# Side-chain swaps in a nanobody against an Actinomycetes methyltransferase

Our target was a methyltransferase from Actinomycetes: MSNTRQTTSNSHVAPEHHLTGHRWVAMGPAGALGSVHSVEGGFTFKLLTDDGYRGVYPTLDVAQSALYAALLPGSEWPEFREH

The starting nanobody, numbered sequentially along its chain, was: EVQLVESGGGLVKPGGSLRLSCAASGFRIGDPINAWFRQAPGKEREFVSAILSAGFTKYADSVKGRFTISRDNAKNSLYLQMNSLRAEDTAVYYCAALDVDIFVLDVGDDIVWGQGTLVTVSS

Structure prediction before any mutation:
Amino acid sequence: MSNTRQTTSNSHVAPEHHLTGHRWVAMGPAGALGSVHSVEGGFTFKLLTDDGYRGVYPTLDVAQSALYAALLPGSEWPEFREH
Amino acid sequence: EVQLVESGGGLVKPGGSLRLSCAASGFRIGDPINAWFRQAPGKEREFVSAILSAGFTKYADSVKGRFTISRDNAKNSLYLQMNSLRAEDTAVYYCAALDVDIFVLDVGDDIVWGQGTLVTVSS
């Protein structure tokens, strides 16, 4: 029973297994910066430079704000393009 | 221990004003995002407004020009000034503090929620 950690231990950043297919690409002046995806329970985001997705946010507006808040200071608000 | 507590809700006539407050305890607000959401009976919770650590503000289209979000770091509190209220603004209003550095897909790991305060706009 002490191997419960192995069965529950995908404790490293998990890849996105619950994406529902809706996505929005965040576009900056020089190209794509990241994306927002719908998931069960809300929306998640990923910067282009991230290895995995960040958080689950209750609405698209807040997920977009979260993506923006994770950009370098002084960044402009991205143009989000639905796909 | 970590809490957000809303207050200032109530009954108001259309065209009236209310100011909601949200006091944080157990942590400091302001970084990276503080927000207001609302939920009307039978509807999904919807975004109202957010303020980011740099002071950038965002509003849902339905409230733009009527609602103003603000933060008082000394009082560790978030506010929502609501003017020109309409019947469709009737909802339970929630404040939230959101993190952006949580690399997991569990609902609620990136958000601290308040208990909500009811706003009723009745014609």

Every structure and binding outcome here came from computation rather than experiment.

## 1. V100W

Let's begin in the binder's CDR3, where Val100 rested against the target's Ala66 and Ala70 and made a backbone hydrogen bond to its Arg54. With V100W, predicted binding deteriorated sharply versus the parent, meaning the best design so far. The mutant found no reliable pose, probably because tryptophan was too bulky to fit against that helix.

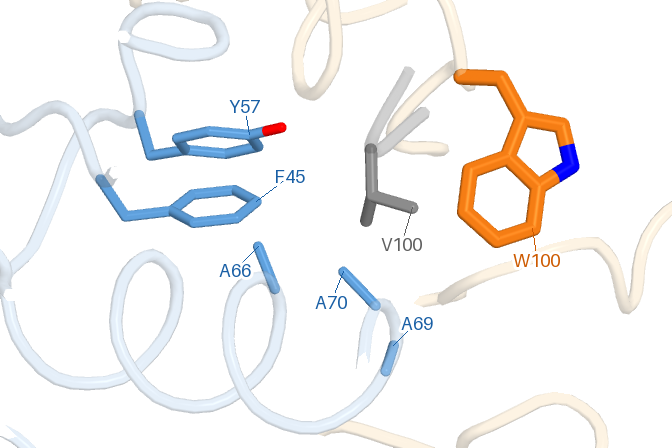
V100W laid onto the parent's pose, with the old side chain gray, the new one orange, and target residues including Ala66, Ala69 and Ala70 blue. In every panel, a dashed line is a polar contact in that particular model; the discussion ignores those that don't recur across predictions.

## 2. I33L and F56R

In CDR1, Ile33 touched the target's Ser65, Ala66 and Ala69, while CDR2's Phe56 lay against target Tyr68 and Trp77. I33L with F56R was a predicted gain for binding, and this mutant became the parent.

Leu33 gave up target Ala69, which binder Val100 picked up, and binder Lys58 lost target Asp61. Arg56 kept both aromatic partners. A positive charge can sit favorably against such rings, but we cannot credit either swap alone.

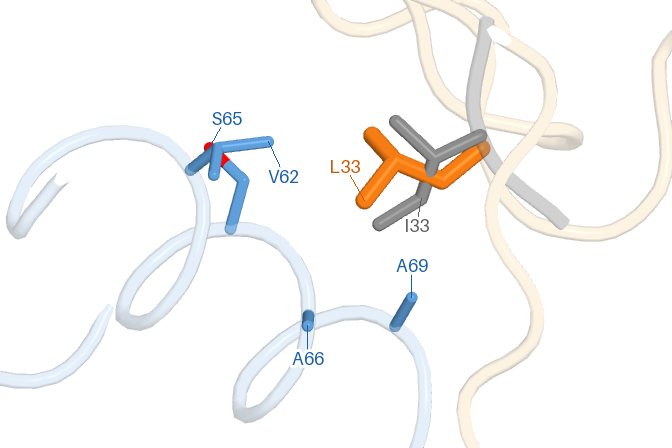
I33L beside the target's Val62, Ser65, Ala66 and Ala69.

## 3. V104Q

In that parent, binder Val104 leaned on the target's His12. The prediction flagged V104Q for a large affinity loss. No dependable pose emerged, so we can only suspect that the longer, polar glutamine was hard to accommodate.

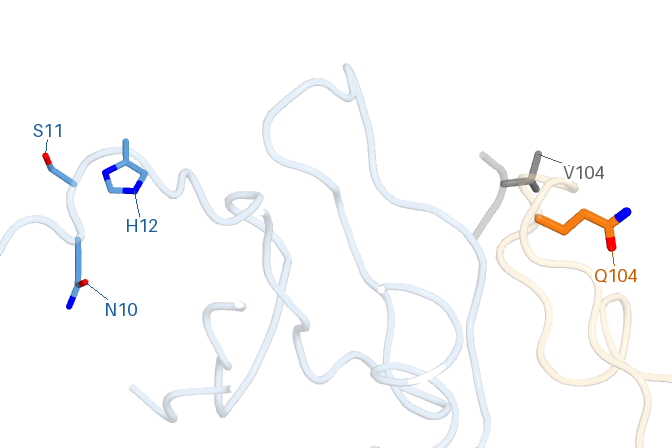
V104Q near the target's Asn10, Ser11 and His12.

## 4. D106Y and V107Y

Further along CDR3, Asp106 grazed the target's Val56, and Val107 brushed target Gly41 and Val56. D106Y with V107Y, compared with the parent, was predicted to reduce affinity greatly. The mutant could not be placed with confidence. Perhaps two large rings disturbed the loop's shape, since light contact need not mean spare room.

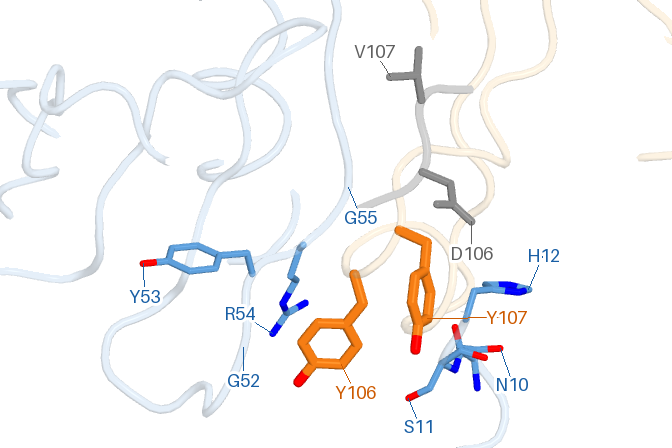
D106Y and V107Y laid onto the parent's pose, near target Asn10 to His12 and Gly52 to Gly55.

## 5. I102Y and V104G

Binder Ile102 shared a backbone hydrogen bond with target Gly55, and Val104, you'll recall, touched target His12. Modelling placed I102Y with V104G above the parent, and both swaps were carried forward.

Tyr102 kept the bond and also settled against Gly55, while Gly104 bonded backbone to backbone with target Tyr53 and Gly55. Glycine's flexibility may have let the two main chains pair more closely, though the tyrosine could have contributed too.

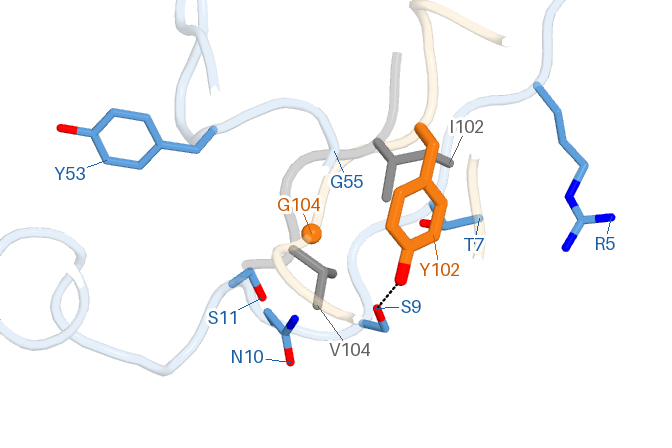
I102Y and V104G with target residues including Asn10, Tyr53 and Gly55.

## 6. D101S

Now consider a charge. Binder Asp101 formed a salt bridge with the target's Arg54. If tested, D101S was expected to come out far behind the parent.

Serine hardly reached the arginine, and binder Asp110 lost its contact with target Gly55. This was a lone swap, so the likeliest explanation was that a short, neutral side chain could not replace the charge pair.

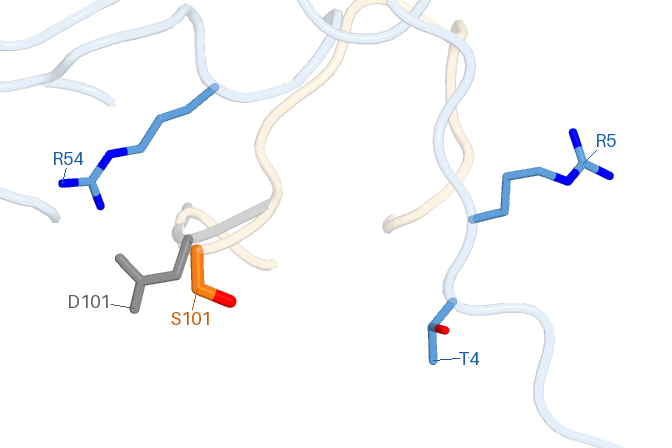
D101S with the target's Thr4, Arg5 and Arg54.

## 7. Y102F and F103V

Binder Tyr102 lay on target Gly55, and its neighbor Phe103 covered target Asp50 and Arg54. With Y102F and F103V, computed binding deteriorated versus the parent.

Phe102 retained only the backbone bond, and Val103 merely skimmed target Tyr53 and Arg54. Valine was plausibly too short to cover that surface, although both positions lost packing.

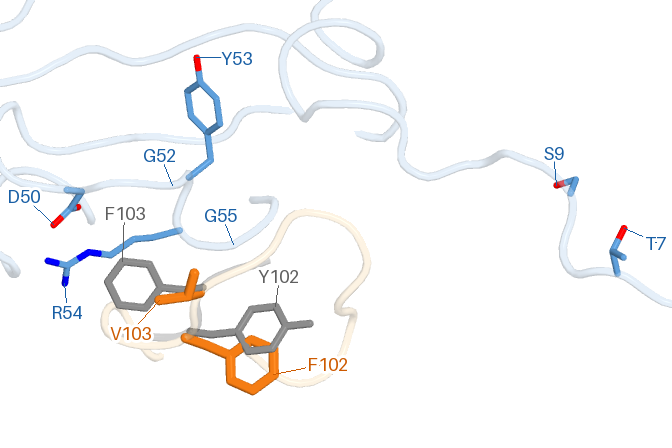
Y102F and F103V with target residues including Asp50, Tyr53, Arg54 and Gly55.

## 8. K58N and Y102F

Here Y102F returned, facing target Gly55, along with a swap at CDR2's Lys58, which touched target Trp77. K58N with Y102F was roughly binding-neutral in the prediction, so the parent stayed.

Asn58 kept Trp77 and added a hydrogen bond to target Ser65, while Phe102 again held only its backbone bond. Either both swaps mattered little, or they offset each other.

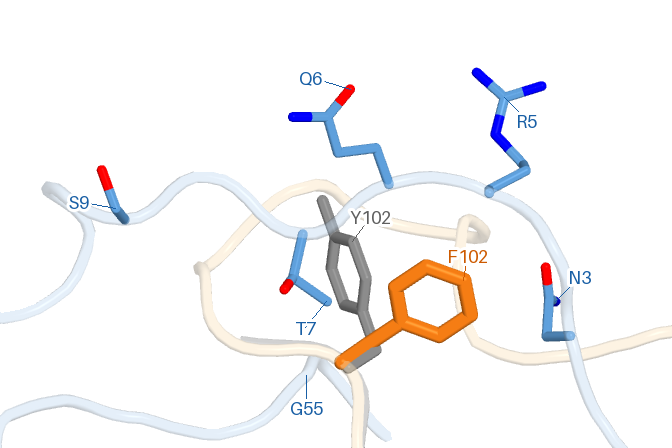
Y102F with target residues including Arg5, Thr7 and Gly55.

## 9. D110N

Binder Asp110 sat against the target's Gly55 and Tyr57 and hydrogen-bonded to the backbone of its Val56. D110N was flagged for a predicted affinity gain, and it joined the parent.

Asn110 made the same contacts, so those did not explain the result. One possibility is that a neutral amide cost less to withdraw from water than a charged carboxylate.

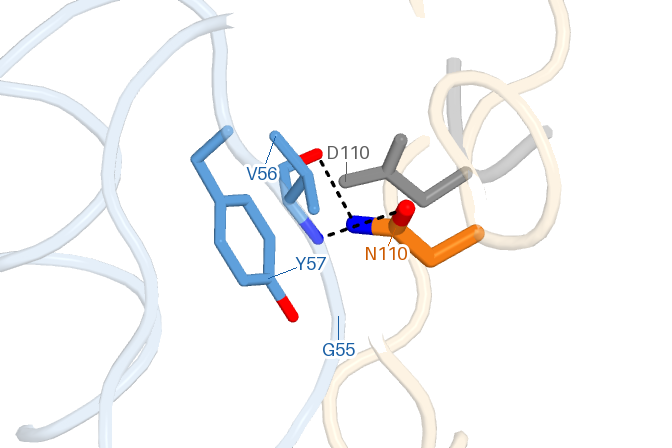
D110N against the target's Gly55, Val56 and Tyr57.

## 10. L52H and L105S

Next came two binder leucines. Leu52 touched the target's Tyr68 and Ala69, and Leu105 nestled among target His18, Thr44, Tyr53 and Val56. L52H with L105S was predicted to leave affinity far lower than the parent's.

Ser105 had no lasting contact, His52 met target Tyr68 and Pro73, and the pose moved. CDR1 shifted toward target Tyr68 and Ala69, while framework Phe37 came off target Pro58 and Thr59. Losing a hydrophobic anchor at 105 could explain this, but the histidine may have shared the blame.

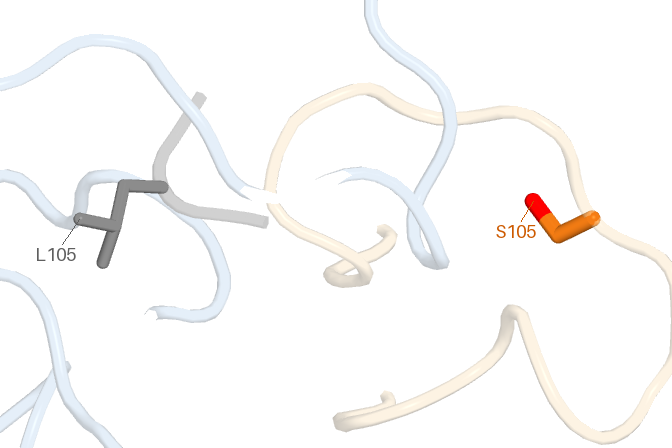
L105S, with the old binder laid onto the new pose and no target residue near enough to draw.

## 11. L98F and F103I

Binder Leu98 contacted target Tyr57 and Val62, and Phe103 still covered target Asp50 and Arg54. The calculation put L98F with F103I about level with the parent, and neither swap was kept.

Phe98 additionally reached target Pro58, Ile103 met target Gly52 and Arg54, and binder Leu52 gained target Ser65. However, binder Ile111 lost Pro58, and binder Asp99 and Tyr102 lost their backbone bonds. The gains and losses apparently balanced.

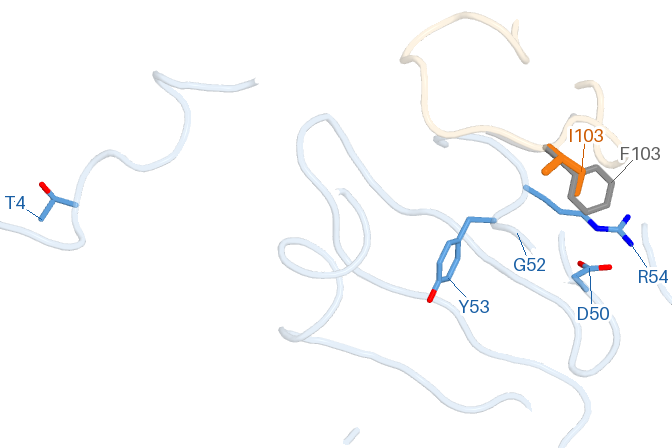
F103I with target residues including Asp50, Gly52 and Arg54.

## 12. A35M and V100I

Binder Ala35 only just reached target Val62, while Val100 sat on target Ala66, Ala69 and Ala70. In a test, A35M with V100I would be expected to finish far behind the parent.

Ile100 preserved valine's contacts. Met35 pressed on Val62, but binder Leu98 lost that residue, and framework Phe37 and Phe47 both lost target Thr59. That suggested methionine had crowded its neighbors, though neither swap was tried alone.

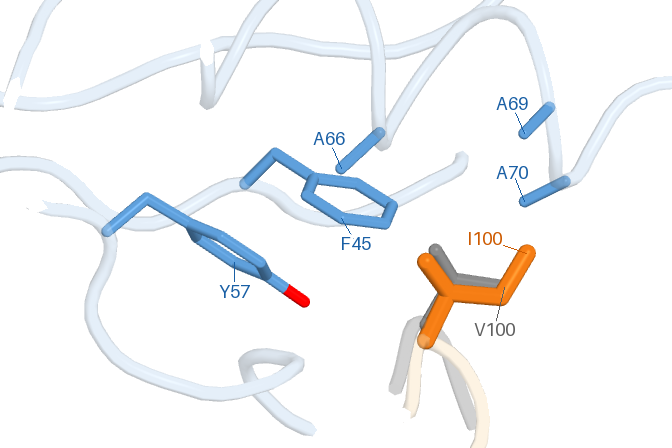
V100I among the target's Phe45, Tyr57, Ala66, Ala69 and Ala70.

## 13. F103Y

What about adding a hydroxyl to binder Phe103, over the target's Asp50 and Arg54? With F103Y, predicted binding held about steady, and the parent was retained.

Tyr103 kept the packing and hydrogen-bonded to both residues. Those bonds probably just replaced ones made with water, leaving little net benefit.

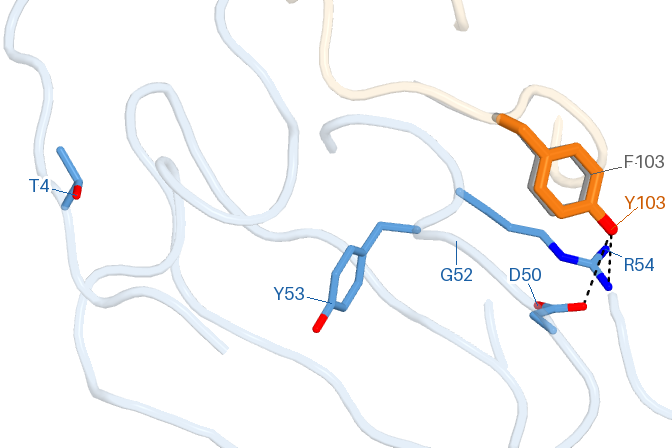
F103Y with target residues including Asp50, Tyr53 and Arg54.

## 14. F103Y and L105Y

This mutant repeated that swap and also replaced binder Leu105, which touched target His18, Thr44, Tyr53 and Val56. F103Y with L105Y was a modelled loss for binding.

Tyr105 held only His18, Tyr103 engaged only target Arg54, and binder Gly104 lost its bond to target Tyr53. Since F103Y alone had changed little, suspicion fell on the ring at 105.

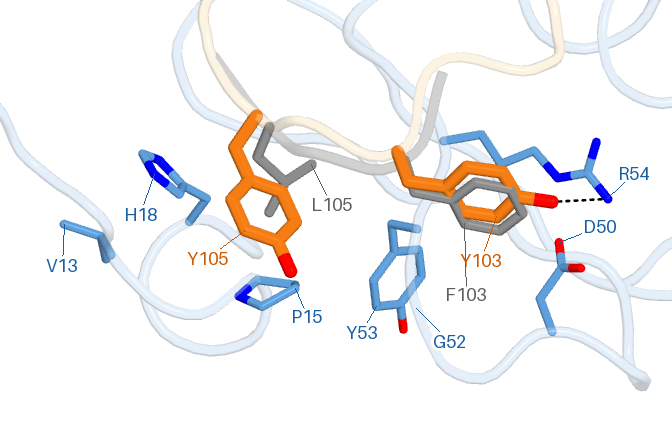
F103Y and L105Y with target residues including His18, Asp50, Tyr53 and Arg54.

## 15. A35L and G104A

Binder Ala35 lightly brushed target Val62, and Gly104 paired with the backbone of target Tyr53 and Gly55. A35L with G104A drew a flag for a large predicted affinity loss.

There was no trustworthy pose to inspect. Leucine may have crowded position 35, as methionine seemed to, or alanine may have hindered the backbone pairing.

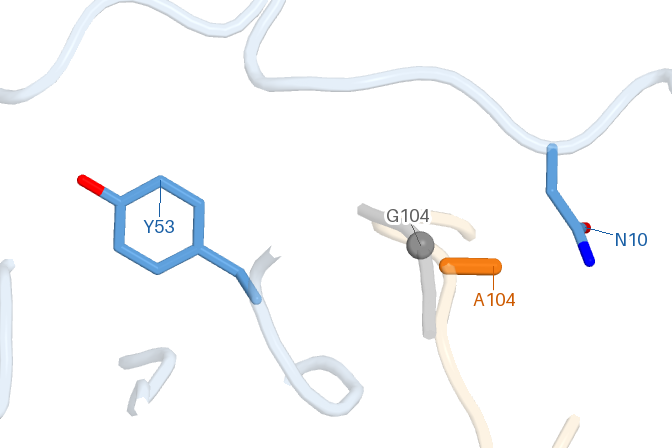
G104A near the target's Asn10 and Tyr53.

## 16. P32A and N110I

Binder Pro32 scarcely met target Ala69, whereas Asn110 touched target Gly55 and Tyr57 and bonded to the backbone between them. P32A with N110I, set against the parent, was predicted to cut affinity severely.

Again, no convincing pose was found. Isoleucine's side chain cannot hydrogen-bond, which may have mattered, but removing proline could also have loosened CDR1.

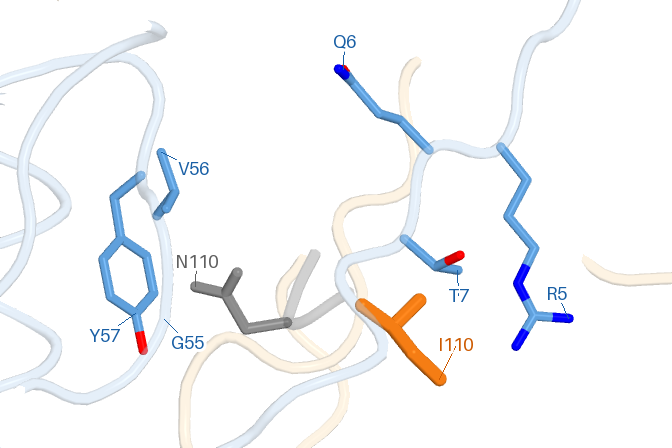
N110I with target residues including Gly55, Val56 and Tyr57.

## 17. L105E

Let's return to binder Leu105, amid the target's His18, Thr44, Tyr53 and Val56. Computation ranked L105E below the parent. Glutamate left those partners and touched target Val13 instead, presumably because its charge was poorly suited to burial in that patch.

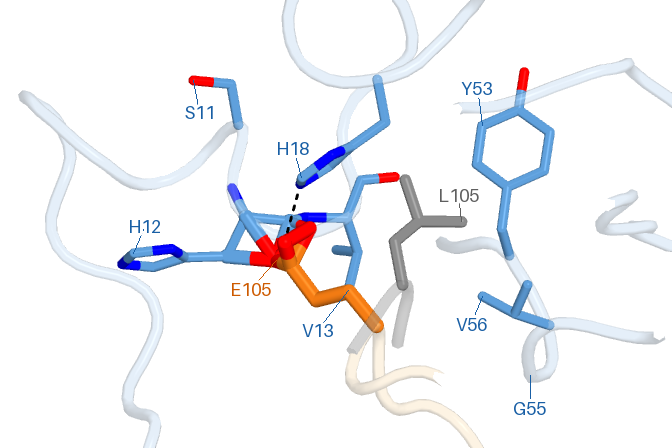
L105E with target residues including Val13, His18, Tyr53 and Val56.

## 18. L105Y

The same leucine, with the same partners, was also swapped for tyrosine on its own. Put to a test, L105Y was expected to trail the parent. Tyr105 kept only target Tyr53, suggesting that a large, flat ring fitted the site less well than leucine's branched tip.

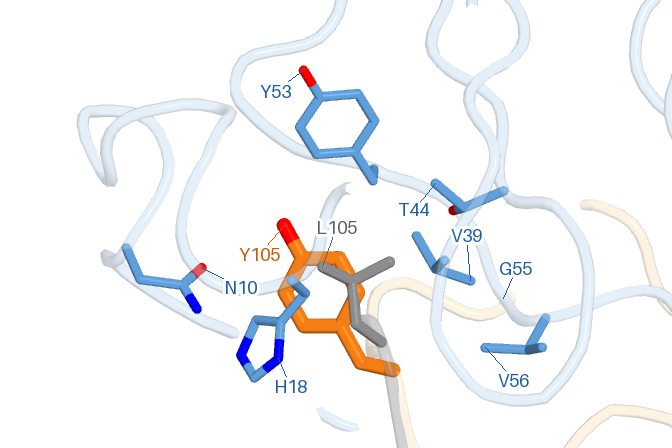
L105Y with target residues including His18, Thr44, Tyr53 and Val56.

## What this target wants from a binder

The best design was mutant 9, carrying I33L, F56R, I102Y, V104G and D110N. It was predicted to bind far better than the start, with moderate confidence in its modelled interface.

Its sequence was: EVQLVESGGGLVKPGGSLRLSCAASGFRIGDPLNAWFRQAPGKEREFVSAILSAGRTKYADSVKGRFTISRDNAKNSLYLQMNSLRAEDTAVYYCAALDVDYFGLDVGDNIVWGQGTLVTVSS

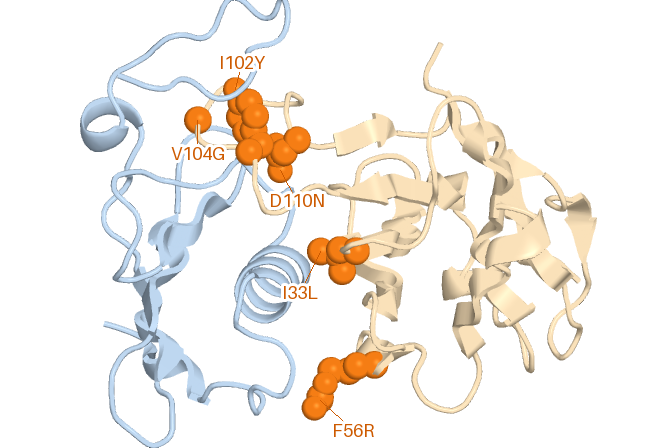
The whole final complex, with the target pale blue, the binder pale orange, and side chains that differ from the start as orange spheres.

So what should you take home? Along the target's Tyr53 to Tyr57 loop, the predictions favored backbone pairing by CDR3, with Tyr102 and Gly104 adopted together. They also favored binder Asp101 opposite target Arg54, neutral asparagine at binder position 110, and leucine at 105. Position 103 accepted either phenylalanine or tyrosine, and isoleucine alongside L98F.

On and around the target's Asp61 to Ala70 helix, they favored a largely hydrophobic binder face of Leu33, Phe37, Phe47, Leu52, Leu98 and a compact Val100. Binder Ile111 and Trp113 covered target Pro58, and Arg56 lay against target Tyr68 and Trp77.

The single swaps argued against tryptophan at binder position 100, serine at 101, glutamine at 104, and glutamate or tyrosine at 105. Less directly, the paired swaps warned against bulk at 35, tyrosines at 106 and 107, and isoleucine at 110. Overall, the predictions favored preserving the salt bridge, the backbone pairing and the snug aliphatic contacts, while extra side-chain hydrogen bonds brought no clear gain.